Mutating a minibinder against an AraC-like DNA-binding protein

The binder covered a surface near the C-terminal end of the target, an AraC-like DNA-binding protein from Alcaligenaceae. Short helices and their connecting loops formed this patch, which mixed hydrophobic side chains with serines, threonine and arginines. The binder was a 64-residue helical miniprotein. Every structure and every effect on binding described here was computed, and none was measured.

Target sequence: MLGQPHNYREALLHNAPTPQPAYITRAQDYIAEHCGQPITINDIAAHAAISVRSLHAGFQHYHGTTPMAYLKLVRLQRVREELLRARASNTQTSVTQVALDWGFSHFGHFSNAYRRQFNELPSQTLRG

Starting binder: MTEEEDLAEYLRLKRIEDFLEYLLKGKAGYMSKKEFLEVEREFWENVERAQAAKDRMIEAARNR

Computed backbone of the complex, before any changes:
Amino acid sequence: MLGQPHNYREALLHNAPTPQPAYITRAQDYIAEHCGQPITINDIAAHAAISVRSLHAGFQHYHGTTPMAYLKLVRLQRVREELLRARASNTQTSVTQVALDWGFSHFGHFSNAYRRQFNELPSQTLRG
Amino acid sequence: MTEEEDLAEYLRLKRIEDFLEYLLKGKAGYMSKKEFLEVEREFWENVERAQAAKDRMIEAARNR
């Protein structure tokens, strides 16, 4: 059946690659895959096959942020996803342990960053 | 509470937060699982109280 060409076109645009250089995509993919590990700016730049300076410039231009700030954002999102899953399944969960699992070693700094990003504390996310 | 009282409370709670974090990191020695869970609960309750005091100070500043 000829479907809905307007809906099909919008679905294709939704799945279109983000318009950015390949080195930014390589950096983002590396971060997404390794964010639970103590990776460094040099690790990210090496994987993206670009200098640290150019990586910073690219992230600033295309995302308005730094690579390490982007890593922190991804880590915060992963913590939130885990807390939401724990709440939905009534799994007893330590916010502190989840933060540690995703690479946060300063719980006060983590809570401030989490609150800034999601407008609630991680304990509040878990308790619902 | 006045803004001075909120600031004093915030600073007190931040000092307590630092001490509780020191404990959670195992830096004061062994802690049983039960003790760890109690310290963790107190830590996050303390963080919530400190945020509430901070939010009251921010609100008061906006109303000036």

In the starting model, the binder's first helix brought E21, L24 and K25 to the target stretch from S105 to G108. Its second helix, from E40 to D55, ran from target S94 across to R115 and R127. Each trial was made from, and compared with, the best design up to that point, called the parent sequence. All mutations were in the binder.

Trial 1 combined E21N and E40R, and came out far behind in the prediction. No reliable binding pose was found. Binder E21 had touched target H106 and F107 and hydrogen-bonded to the backbone of F107 and G108. Binder E40 had hydrogen-bonded to target S94 and T96 and to the backbone of V95 and T96. Those last residues begin a helix, where exposed amide groups suit a carboxylate, so arginine was probably a poor match, although the shorter N21 may also have contributed.

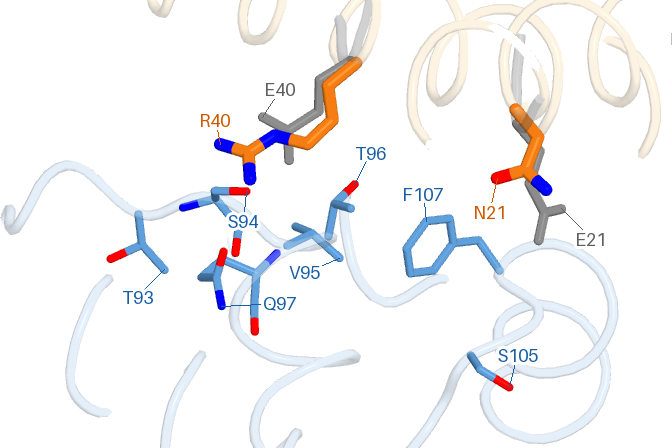
E40R and E21N laid onto the parent's pose near target S94, T96 and F107, with old side chains gray, new ones orange and target residues blue. Throughout, dashed lines are the polar contacts of just the one model drawn; a bond that most other predictions lack is treated as absent in the text.

Trial 2, E40K with F43Y, was predicted to be severely damaging, and the complex could not be modelled with confidence. Binder F43 had rested against target F107, and tyrosine added a hydroxyl to that ring. Lysine, like arginine, could not accept the hydrogen bonds that E40 was suited to take.

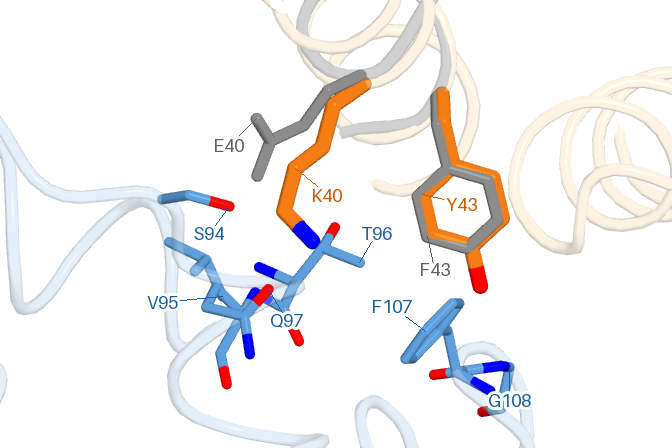
E40K and F43Y laid onto the parent's pose, with target S94, T96 and F107.

In trial 3, E40M and E48D fell far behind in the prediction, again without a dependable pose. Methionine kept roughly the length of E40 but lacked its charge and oxygens. Binder E48 had lain against target L121, hydrogen-bonded to S123 and formed a salt bridge with R127, partners that a shorter acid might not reach.

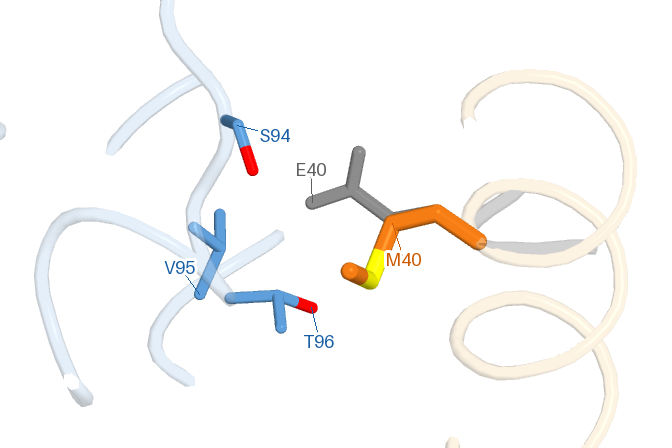
E40M laid onto the parent's pose beside target S94, V95 and T96.

Trial 4 introduced E40D and Q51N, which were predicted to be strongly advantageous. Binder D40 kept the hydrogen bonds to target S94, T96 and the V95 and T96 backbone, while packing less against T96. Binder Q51 had only leaned on target R115, whereas N51 also hydrogen-bonded to it and touched L121. Elsewhere, binder L24 reached target T96 and K25 reached F107, while E21 lost its bond to G108. The shorter side chains may have let the helices settle more snugly, but their separate effects were unknown. Both were carried forward in the new parent sequence.

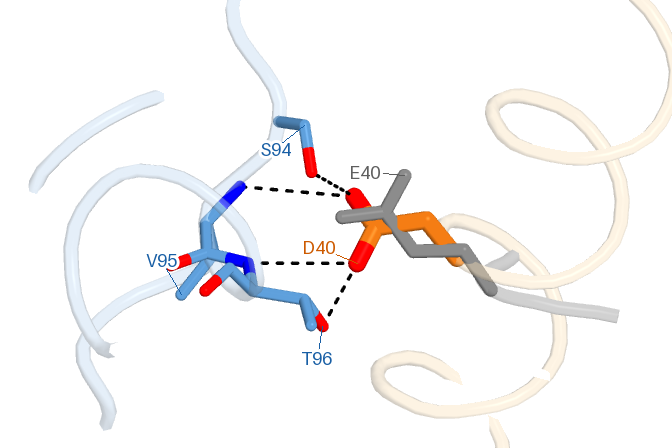
E40D with target S94, V95 and T96.

With E21Q and L24M, trial 5 came out behind in the prediction. Binder Q21 retained the glutamate's packing and backbone hydrogen bond at target F107, and M24 touched F107 as well as T96. The contacts did not explain the decline.

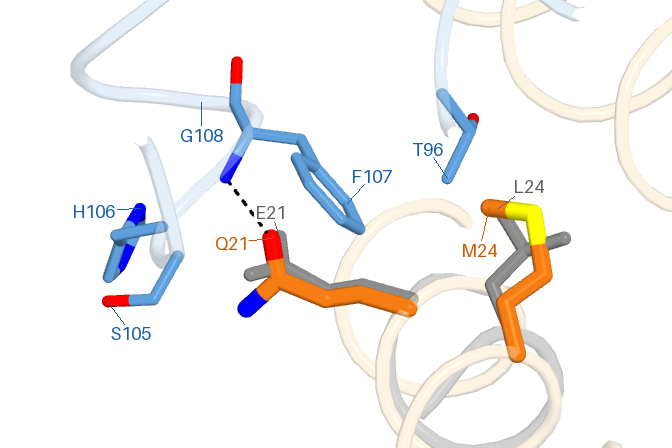
E21Q and L24M near target T96, H106 and F107.

Trial 6 paired E21R with F43Y and was predicted to be damaging. Binder R21 had no lasting contact with the target, giving up the glutamate's hold on F107, while Y43 still met that ring. Binder L24 left target T96, although D40 packed closer to it and E48 reached Q124. Because a pose survived with Y43, the lysine became the likelier cause of the collapse in trial 2, though the parents differed.

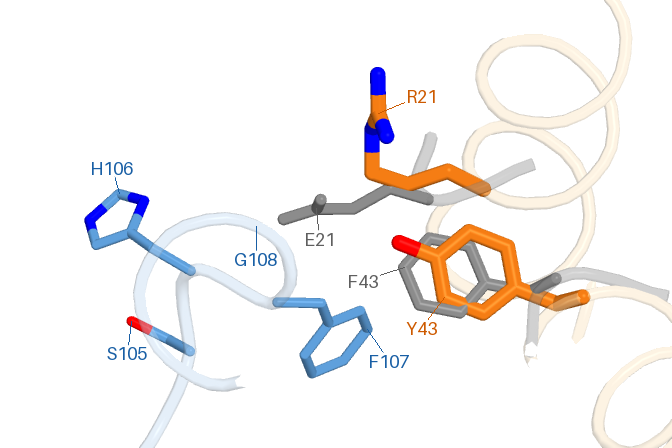
E21R and F43Y beside target H106, F107 and G108.

D40G and F43L, in trial 7, came out far behind in the prediction and yielded no trustworthy pose. Glycine removed the side chain that bonded to the target around S94 and T96, and it also tends to destabilize helices. Leucine offered target F107 a smaller, nonaromatic partner. Either loss could have mattered.

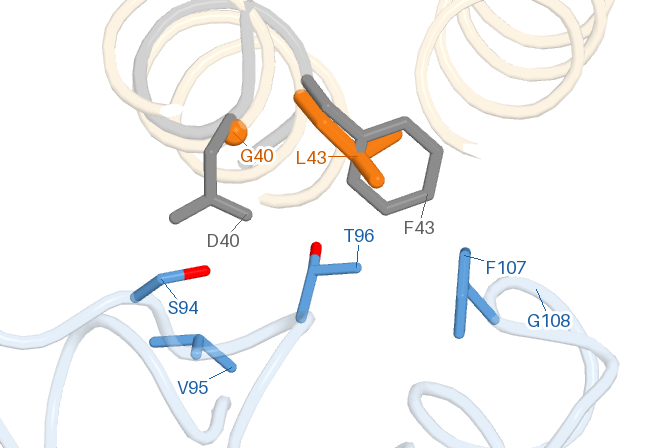
D40G and F43L laid onto the parent's pose, with target S94, T96 and F107.

Trial 8 tested E21Q with N51K, a pair predicted to be highly damaging. Binder Q21 still touched target F107, but without the backbone hydrogen bond. K51 lost the asparagine's hydrogen bond to target R115 and its contact with L121, and placed a positive charge near the arginine. Repulsion plausibly explained why this variant fared worse than trial 5, which also contained E21Q.

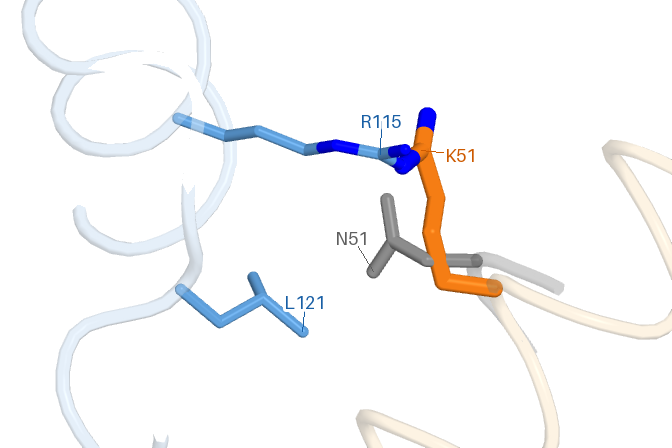
N51K with target R115 and L121.

For trial 9, the mutations were V47Q and D55E, and the design landed far behind in the prediction. Its placement on the target was uncertain. Binder V47 had made a hydrophobic contact with target L121, which a longer, polar glutamine might disrupt. E55 kept the charge with which D55 had paired with target R115, making V47Q the more natural suspect, though it was not tested alone.

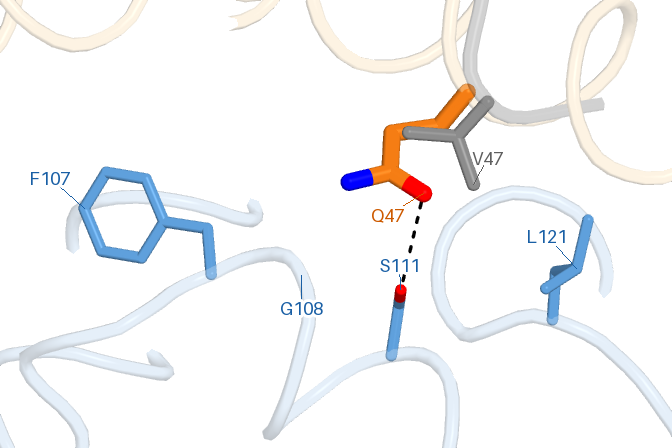
V47Q among target F107, S111 and L121.

Trial 10 changed the first helix with K14E and E17M, and came out ahead in the prediction. Position 14 made no consistent target contact before or after. Binder E17 had only grazed target G108, and M17 formed no stable contact. Binder F36 newly touched target S94, but the contacts gave no clear reason for the gain, which may have been indirect. Both mutations joined D40 and N51 in the parent sequence.

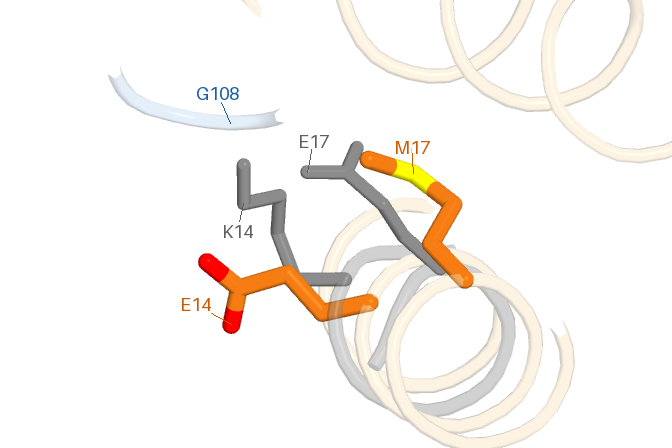
E17M and K14E, with target G108.

In trial 11, E21T and D40A were predicted to be very damaging, leaving no convincing pose. Binder E21 had lain against target F107, and threonine was shorter and less suited to a helix. Alanine favors helices but could not replace the hydrogen bonds of D40 to target S94, V95 and T96, which again pointed to a need for an acid there.

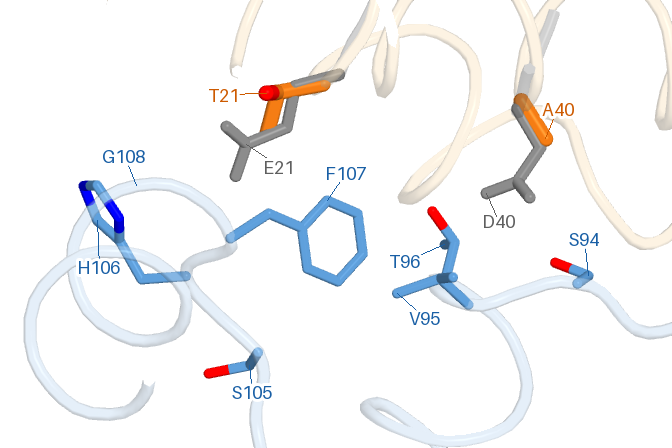
D40A and E21T laid onto the parent's pose near target S94, T96 and F107.

Trial 12, W44M with E48Q, trailed far behind in the prediction, and no pose was well supported. Binder W44 had nestled among target V95, F110, S111, P122 and S123 and hydrogen-bonded to T96. Methionine had neither the broad ring nor its NH donor. Glutamine at 48 also removed the charge that had paired with target R127.

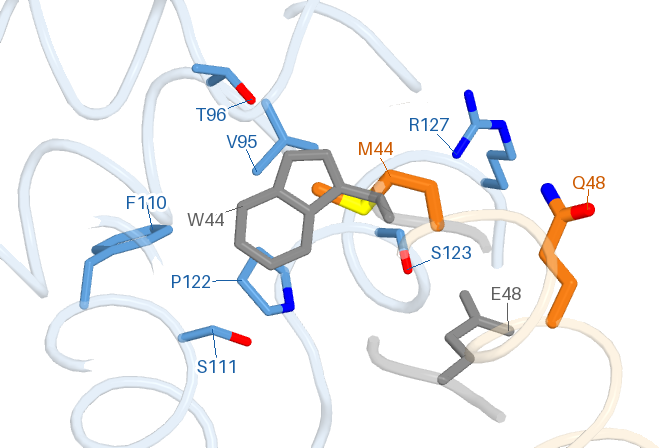
W44M and E48Q with target V95, T96, F110, P122 and R127.

L24S and W44Y were combined in trial 13 and predicted to be severely damaging. The binder's position was again unresolved. Serine was too small and polar to reproduce the packing of L24 against target T96 and F107. Tyrosine kept an aromatic ring at 44, but its different shape and donor position may have fitted the tryptophan's site poorly.

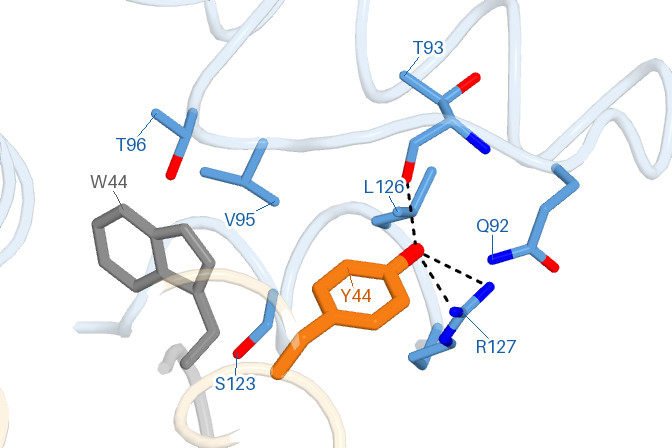
W44Y near target V95, T96, S123 and R127.

Trial 14 brought in L37F and E48D, and came out behind in the prediction. Binder F37 kept the leucine's contacts with target Q92 and S94 and added T93. D48 still touched target L121 but lost the hydrogen bond to S123 and the salt bridge with R127, and binder W44 drew away from S123. Aspartate appeared too short here. The surviving pose also suggested that E40M had weighed heavily in trial 3.

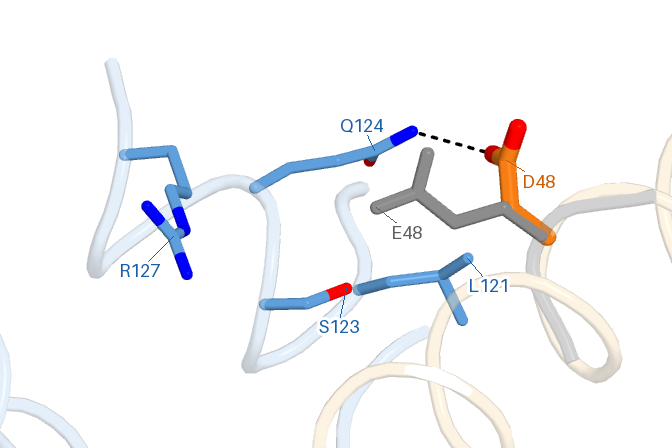
E48D with target L121, S123 and R127.

In trial 15, L24K and E48F were predicted to be strongly damaging, with no credible pose. Lysine put a charge where binder L24 had met target T96 and F107. Phenylalanine could in principle have covered target L121, but could not replace the polar bonds of E48 to S123 and R127.

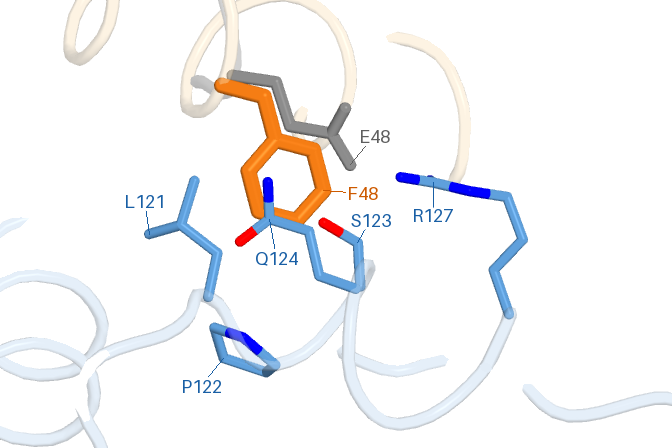
E48F laid onto the parent's pose beside target L121, S123 and R127.

Trial 16, E21M with D55L, came out behind in the prediction. Binder M21 touched target F107 as the glutamate had, but L55 gave up the salt bridge with R115 and found no regular partner. Binder L24 lost target T96, and K25 lost both F107 and its bond to the S105 backbone, while E48 gained Q124. Losses along both helices probably contributed.

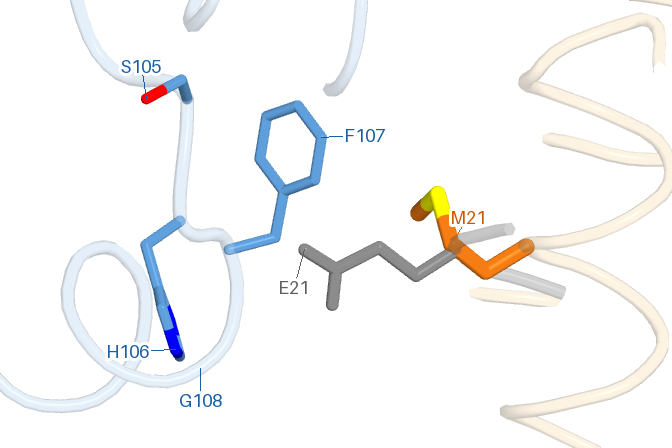
E21M near target S105, H106 and F107.

The best design was that of trial 10, carrying K14E, E17M, E40D and Q51N. It came out far ahead of the starting binder in the prediction, with a confidently modelled interface.

Final binder: MTEEEDLAEYLRLERIMDFLEYLLKGKAGYMSKKEFLEVDREFWENVERANAAKDRMIEAARNR

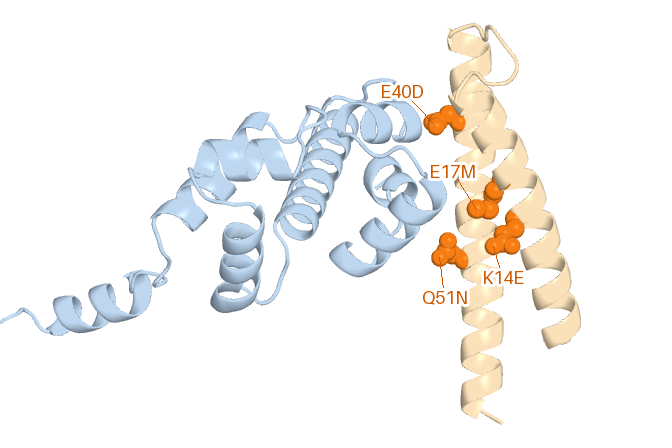
The final complex, with the target pale blue, the binder pale orange and the side chains that differ from the start as orange spheres.

Since mutations always came in pairs, the preferences at single positions remained inferences. The predictions favored an acid at binder position 40, facing the target helix start at S94, V95 and T96, with aspartate in the best design. Every variant with a basic or uncharged residue there lost its pose. They also favored tryptophan at 44 against target V95, F110 and P122, and glutamate at 48, long enough to reach S123 and R127. Target R115 was best served by a small neutral amide at 51 and aspartate at 55.

Around these, the predictions favored hydrophobic L24 and F43 against target F107, V47 against L121, and F36 and L37 near S94, with E21 and K25 retained beside F107. They argued against a positive charge near R115, polar replacements at 24 or 47, smaller side chains at 44, and shortening or neutralizing the acid at 48.